Mutating an antibody Fv against bacterial polyribonucleotide nucleotidyltransferase

The target sequence, possibly a single domain of the enzyme, is: MDFGACVEILPGTEGLLHISQIAEERIANVTDVLKEGDELAVKVIEVDKTGRIRLSRKEVLIAQKAAKS

The starting Fv is: VH: QVQLLESGGKLVKPGGSLRLSCAASGFTFSKYSMIWIRQAPGKGLEWISYIRYDGGKKIYADSLMGRFTISRDNAKNSLYLQMNSLRTEDTAVYYCARHDPVTVGGGSSKGAYQHWGQGTLVTVSS VL: DIVMTQSPLSLPVTPGEPASISCRSSQSLENSKEITYLEWYLQKPGQSPQLLIYLLAIRASGVPDRFSGSGSGTDFTLKISRVEAEDAGVYYCMQSLQAPHTFGGGTKVEIK

The predicted pose of the binder on its target:
């Protein structure tokens, strides 16, 4: 909660969207940016050795912004 | 290793019916929505149908005019396309593809297709 | 349905030269959060399509960095910085903003 959000990427499968990966700007509270039911574009950045899936919205935003010259 | 294999394509007369199958392996089939896409000989790709991972939502291209039904059997790791009232313009290679979500939340159909089968040819001719 | 239009229809290219493929949509491919939902696929001769780019600009796993996507609103471009022989095939753009997803008509890249 305080360090990010666990979000369901597939039925019964969750990934971690760390607070540093939610947006390009620094975020005080996860719930200020993420609301339940929000549709968020994400990229899988890592699957760690314990099988946890790490997600980034920040990397999507950066790629989209760069591509829109 | 994700694998998708279509089968059931053959020569059928106009007005006939045919059922296509897609066998899935190498992933948890019941967690992924699935897609049928077709390609007429020498032509481009046409998205034709979608089914949600639980079978609870189905979407069809308007061009099908209600003649096709998508279904799945998660116990058998299989996707199906029932094609009725076939017409010559339905002649195509039919691909199944796995829907790979690019979003979380919102119940979205947005996504890309990373994994495709090799296709099965349906020919509709007199 | 969102109509996707590609140009050119055919693009002969000498190996080592750049290539640029245009795709236009009949309406904006941005959602309310200003994210563009545009994909690119390559279908090599005799093969099933393969994903190159998703979410406008993100390369799929294993896709070389000579492929790049760009654009905004309704006007999109796939660039290949230096075409290789293995890049021959038909390229399709696709919108994934809303179902039914729709493909462009394709651009055939031929190696000279």
């Amino acid at each position: 909660m305080d360090f990010g959000a666990c979000v369901e990427i597939l039925p019964g499968t969750e990934g971690l969207l760390h607070i540093s990966q939610i947006a390009e700007e620094r975020i005080a509270n996860v719930t200020d940016v993420l609301k339940e039911g929000d549709e968020l574009a994400v990229k899988v950045i890592e699957v760690d050795k314990t099988g946890r899936i790490r997600l980034s919205r920040k990397e999507v935003l950066i790629a989209q912004k760069a591509a829109k010259s | 290793q994700v694998q998708l294999l279509e089968s059931g394509g053959k020569l059928v007369k106009p007005g006939g019916s045919l059922r296509l199958s897609c066998a899935a392996s190498g992933f948890t089939f019941s967690k992924y929505s699935m897609i049928w896409i077709r390609q007429a000989p020498g032509k481009g790709l046409e998205w034709i149908s979608y089914i949600r991972y639980d079978g609870g939502k189905k979407i069809y291209a308007d061009s099908l005019m209600g003649r096709f039904t998508i279904s799945r059997d998660n116990a058998k790791n299989s996707l199906y396309l029932q094609m009725n009232s076939l017409r010559t313009e339905d002649t195509a290679v039919y691909y199944c593809a796995r829907h790979d979500p690019v979003t979380v939340g919102g119940g979205s159909s947005k996504g890309a297709y990373q994994h495709w089968g090799q296709g099965t040819l349906v020919t509709v001719s007199s | 349905d969102i109509v996707m239009t590609q140009s050119p229809l055919s693009l002969p290219v000498t190996p080592g030269e750049p290539a640029s493929i245009s795709c236009r949509s009949s309406q904006s491919l941005e959602n309310s959060k200003e994210i563009t939902y545009l994909e690119w696929y390559l279908q090599k001769p005799g093969q099933s399509p393969q994903l190159l780019i998703y979410l406008l600009a993100i390369r799929a796993s294993g896709v070389p960095d000579r492929f790049s996507g760009s654009g905004s609103g309704t006007d999109f471009t796939l660039k290949i910085s230096r075409v290789e022989a293995e890049d021959a095939g038909v390229y399709y753009c696709m919108q994934s903003l809303q179902a039914p997803h729709t493909f462009g008509g394709g651009t055939k890249v031929e190696i000279k």

The site combines strands, loops and a helix. CDR-H3 runs along target residues E39 to V42, the other VH loops meet the target's L10 to T13, and VL lies against its helix from V60 to K68. Antibody residues carry VH or VL, bare numbers belong to the target, and numbering is sequential along each chain. All structures and outcomes here are computed, with a predicted interface score standing in for an assay.

The first variant is VL E30W, replacing a glutamate that forms a salt bridge with K68. The modelled interaction gets weaker. Tryptophan only grazes K68, and VL L56 and VL S72 lose their packing on it too, so the cost may extend beyond the charge pair.

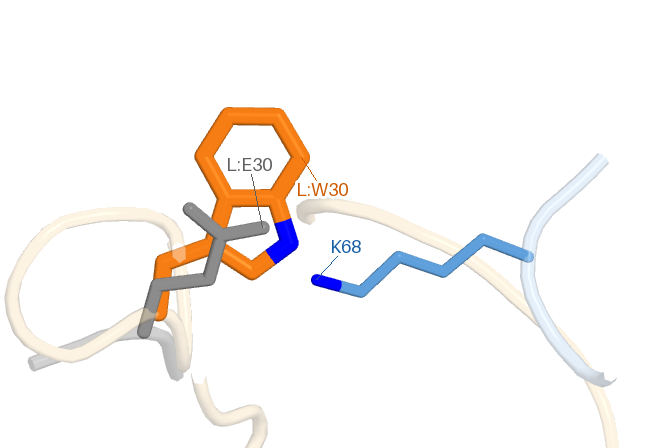
VL E30W beside K68, with the old side chain gray, the new one orange and the target blue. These views use one predicted model apiece and draw its polar contacts as dashes; the text counts only contacts that most of the models share.

VL L56V shortens a leucine that rests on Q64, A67 and K68. This is a poorer predicted binder. Valine hardly reaches the helix, and two CDR-L1 bonds to K68 disappear, suggesting that leucine's length helps seat VL.

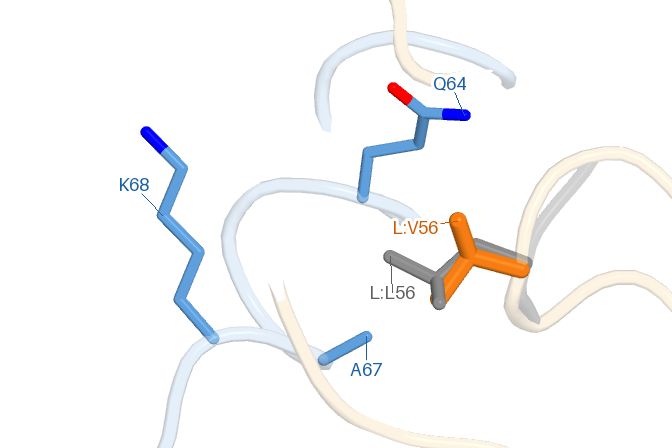
VL L56V with Q64, A67 and K68.

VH G105S adds a side chain where glycine skims E8 and G37 to E39. The score is essentially unchanged. A new backbone hydrogen bond with E8 is perhaps offset by lost packing at A41 and I9, so the starting design stays.

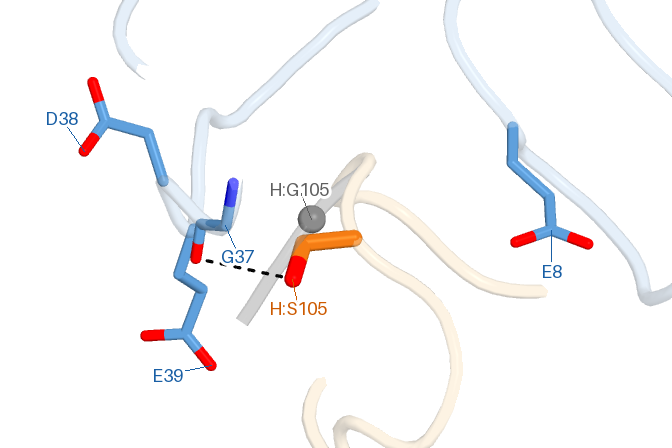
VH G105S with E8, G37, D38 and E39.

Next come VH V102I, VH K110R and VL N31G together. The valine bonds backbone to backbone with V42, the lysine forms a salt bridge with E39, and the asparagine brushes E39. The modelled interaction gets stronger, and this becomes the best design so far. Both VH positions keep their bonds, while the glycine makes no steady contact. VH T103 gains a hydrogen bond to E39 and VL K33 a salt bridge with D38, although VH V104 stops packing on L40 and VL E30 releases K68. Better pairing with the acidic loop may explain the gain, but no single mutation can be credited.

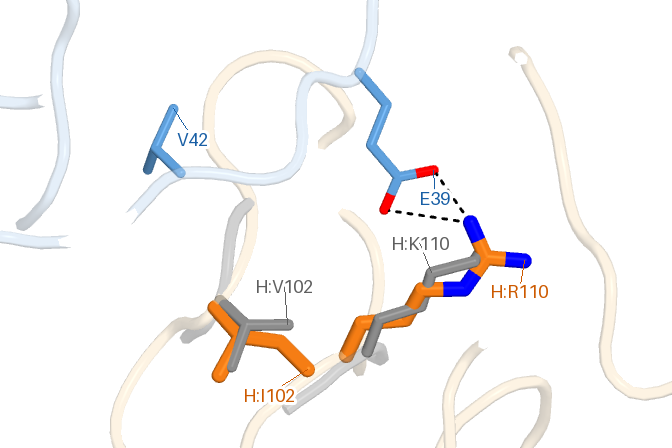
VH V102I and VH K110R with E39 and V42.

On this new background, VH P101M, VH G106R and VL L55Y replace a proline packed on L10, a glycine skirting G37 to E39, and a leucine against A41 and V60. The result is far inferior by the score. Tyrosine preserves the leucine's contacts, but methionine leaves L10, arginine barely meets G37, and VH T103 loses much of its grip. Changing both a proline and a glycine plausibly distorts CDR-H3.

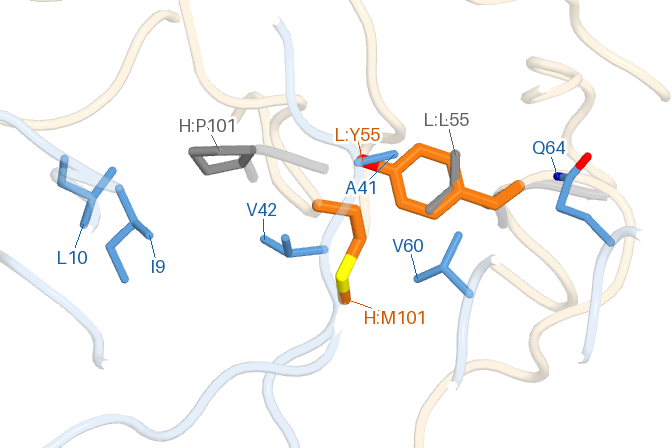
VL L55Y and VH P101M with I9, L10, A41, V42, V60 and Q64.

VH K31M removes a lysine that packs on P11 and hydrogen-bonds to T13. Predicted binding weakens. Methionine settles on L10 instead, which apparently does not make up for the missing polar tip.

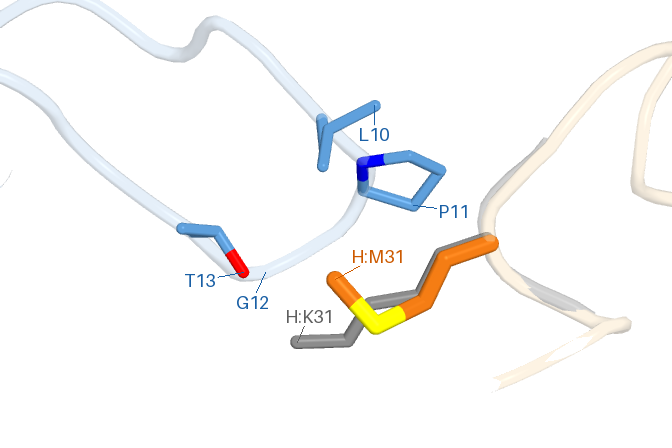
VH K31M with target residues L10 to T13.

In VL T36H, the original threonine bonds to Q64 through its backbone. The variant is inferior by the score. That bond survives, but the VL K33 bridge to D38 and VL L56 packing on K68 go. Since other contacts form, including a VL E34 bridge to K68, the cause is unclear.

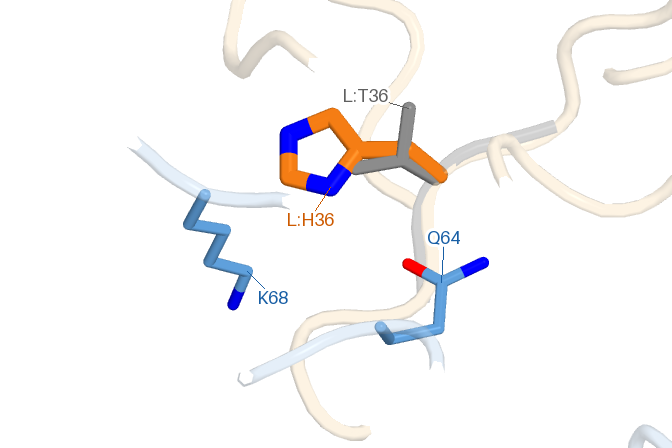
VL T36H with Q64 and K68.

VH Y32R, VH I102V and VH R110L alter the tyrosine on L10, the residue paired with V42 and the arginine bridging E39. The modelled interaction becomes much weaker. The L10 and V42 contacts persist, but leucine can only pack on E39, and the D38 bridge also breaks. Losing both charge pairs is a likely contributor.

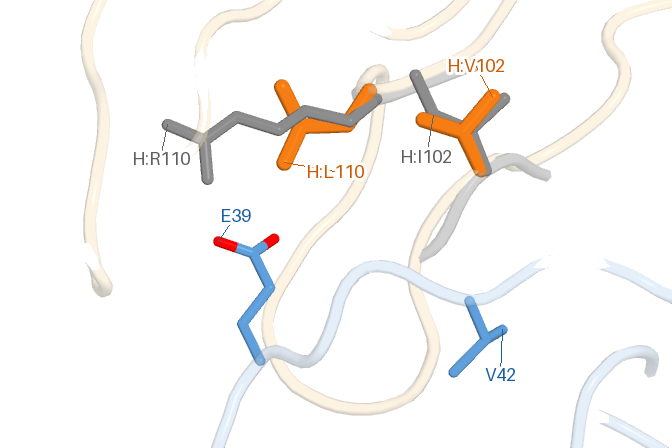
VH I102V and VH R110L with E39 and V42.

Another combination, VH K31S, VH I102V and VH G105S, changes the lysine on P11 and T13, the V42 partner and a glycine near D38 and E39. It makes a poorer predicted binder. VH S105 bonds to the G37 backbone and packs on E39, and the V42 pairing holds, but VH S31 no longer reaches T13. As with methionine, that missing bond may matter.

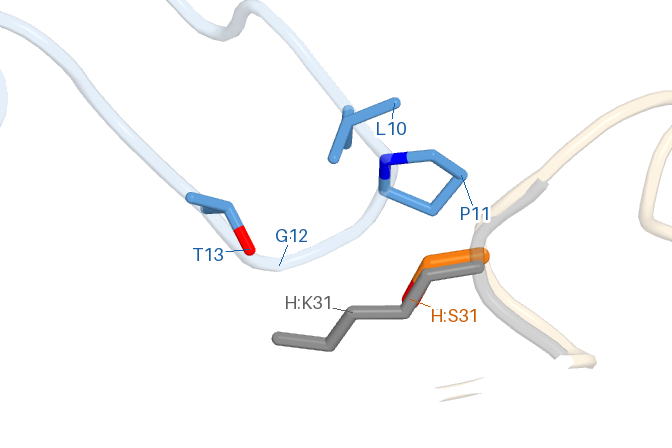
VH K31S with L10, P11, G12 and T13.

VH I102S, VH G106I and VH S108R act on the V42 partner, the glycine beside G37 to E39, and a serine hydrogen-bonded to E39. The modelled interaction weakens. The V42 bond remains and isoleucine packs on G37, but arginine scarcely contacts E39. A positive charge seems useful only where it can be placed well.

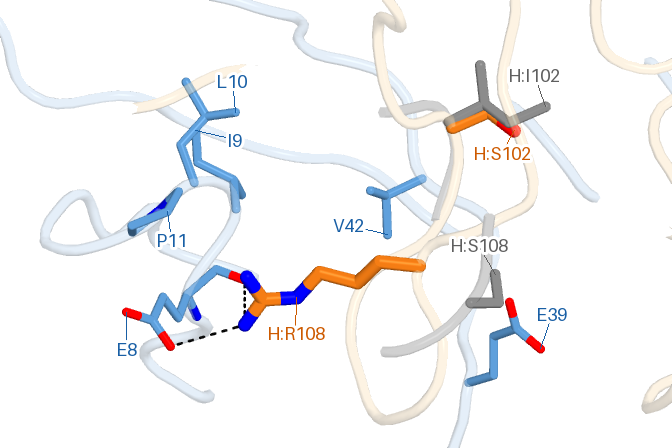
VH I102S and VH S108R with E8 to P11, E39 and V42.

VH I102V returns with VH R110S and VL E34G, at positions that hold V42, E39 and K68 respectively. By the score, this is inferior. Both backbone bonds survive, whereas serine is too short and uncharged to replace the E39 salt bridge, the most evident loss.

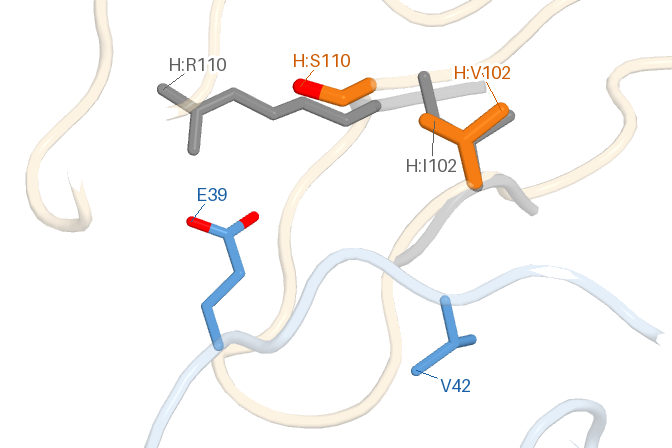
VH I102V and VH R110S with E39 and V42.

VH K31M and VH I102Y, at the T13 and V42 contacts, are joined by VH T103I, whose threonine bonds to E39 and packs along E39 to A41. Predicted binding falls sharply. No reliable pose emerges, so any explanation is tentative, but isoleucine lacks threonine's hydroxyl and tyrosine may crowd the strand pairing.

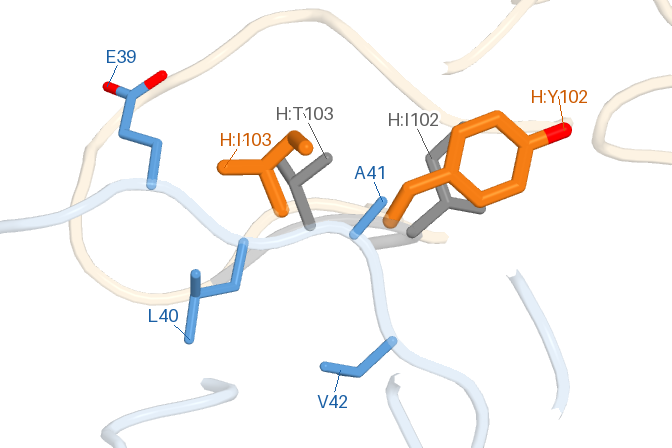
VH T103I and VH I102Y with target residues E39 to V42.

VH P101M, VH G106Q and VL I58R replace the proline on L10, the glycine near G37 to E39, and an isoleucine lying on K43 and V60. This is a far poorer predicted binder, and its placement is too uncertain to read contacts. Arginine near K43 could be repelled, though the CDR-H3 changes are equally suspect.

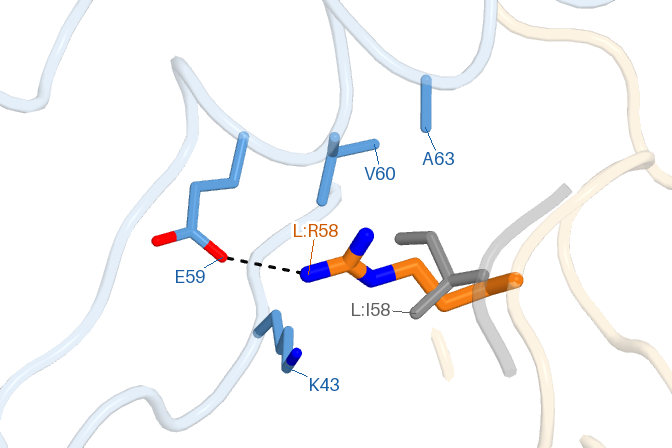
VL I58R with K43, E59, V60 and A63.

VH I102Y, VH V104D and VL T36E change the V42 partner, a valine nestled against V7, I9 and V42, and the threonine bonded to Q64. The variant is greatly inferior by the score. Again the pose is unresolved. Burying aspartate among hydrophobic side chains should be costly, but its effect is not isolated.

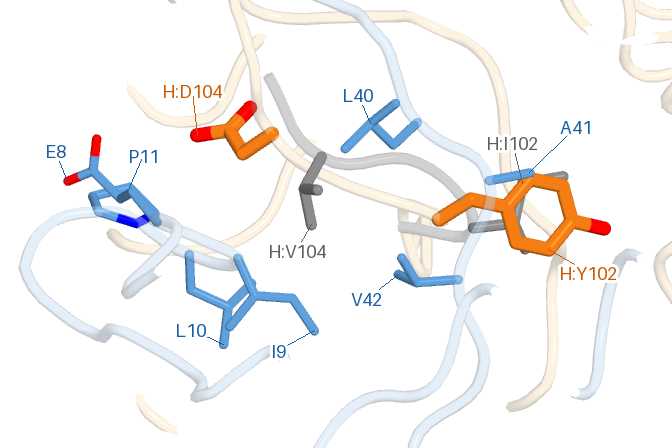
VH V104D and VH I102Y laid onto the earlier design's pose, with E8 to P11 and L40 to V42.

VH G105R revisits the glycine that lightly touches D38 and E39. The modelled interaction strengthens, making this the best design so far. Arginine packs on V7 and D38, and VH V104 regains L40. No new salt bridge appears, so the benefit probably comes from a long side chain covering surface that serine cannot.

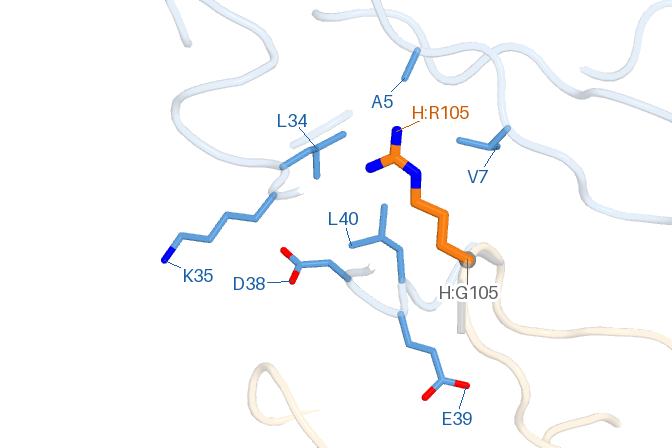
VH G105R with A5, V7, L34, K35 and D38 to L40.

With that arginine in place, VH G106S changes the adjacent glycine, which just brushes E39. The modelled interaction gets much weaker. Serine sits loosely by E8 to P11, while VH V104 loses I9 and VL K33 loses D38. The loop probably needs a backbone shape that glycine allows, consistent with every other variant that replaces it.

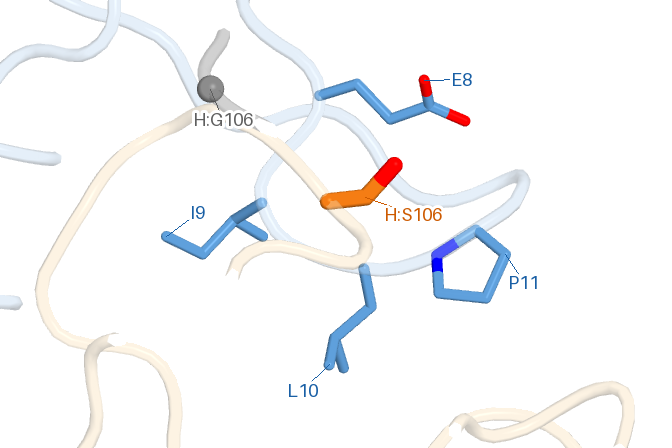
VH G106S with E8 to P11, the old binder laid onto the new pose.

VL K33R, VL E34W and VL L56N replace the lysine bridging D38, the glutamate whose backbone bonds to K68, and the leucine on the helix. The outcome is a much poorer predicted binder. Arginine keeps D38 and bonds to the V33 backbone but approaches the like-charged R57. Tryptophan retains the K68 bond, while asparagine, like valine earlier, barely meets the helix. Repulsion and lost packing may both contribute.

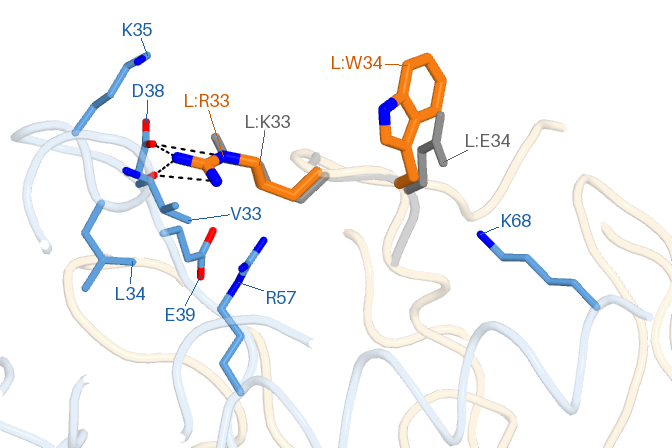
VL K33R and VL E34W with V33 to K35, D38, E39, R57 and K68.

The best design overall carries VH V102I, VH G105R, VH K110R and VL N31G. It is a far better predicted binder than the start, with a moderately confident interface: VH: QVQLLESGGKLVKPGGSLRLSCAASGFTFSKYSMIWIRQAPGKGLEWISYIRYDGGKKIYADSLMGRFTISRDNAKNSLYLQMNSLRTEDTAVYYCARHDPITVRGGSSRGAYQHWGQGTLVTVSS VL: DIVMTQSPLSLPVTPGEPASISCRSSQSLEGSKEITYLEWYLQKPGQSPQLLIYLLAIRASGVPDRFSGSGSGTDFTLKISRVEAEDAGVYYCMQSLQAPHTFGGGTKVEIK

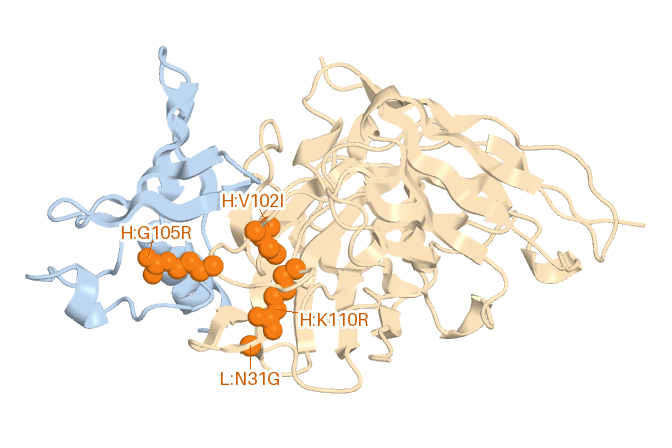
The final complex, with the target pale blue, the binder pale orange and side chains that differ from the start as orange spheres.

The predictions favor a CDR-H3 that pairs with the target's backbone through VH I102 and VH V104, with the valine in the hydrophobic patch of V7, I9, L40 and V42. Around D38 and E39 they favor hydroxyls at VH 103 and 108, positive charges at VH 110 and VL 33, and a long arginine at VH 105 reaching V7. On the flanks, lysine suits VH 31 beside P11 and T13, while leucine at VL 56 and threonine at VL 36 suit the helix. The clearest things to avoid are a side chain at VH 106, a shorter one at VL 56 and tryptophan at VL 30. Combined mutations also argue, less firmly, against replacing VH P101, putting charge at VH 104, and bringing arginine close to K43 or R57.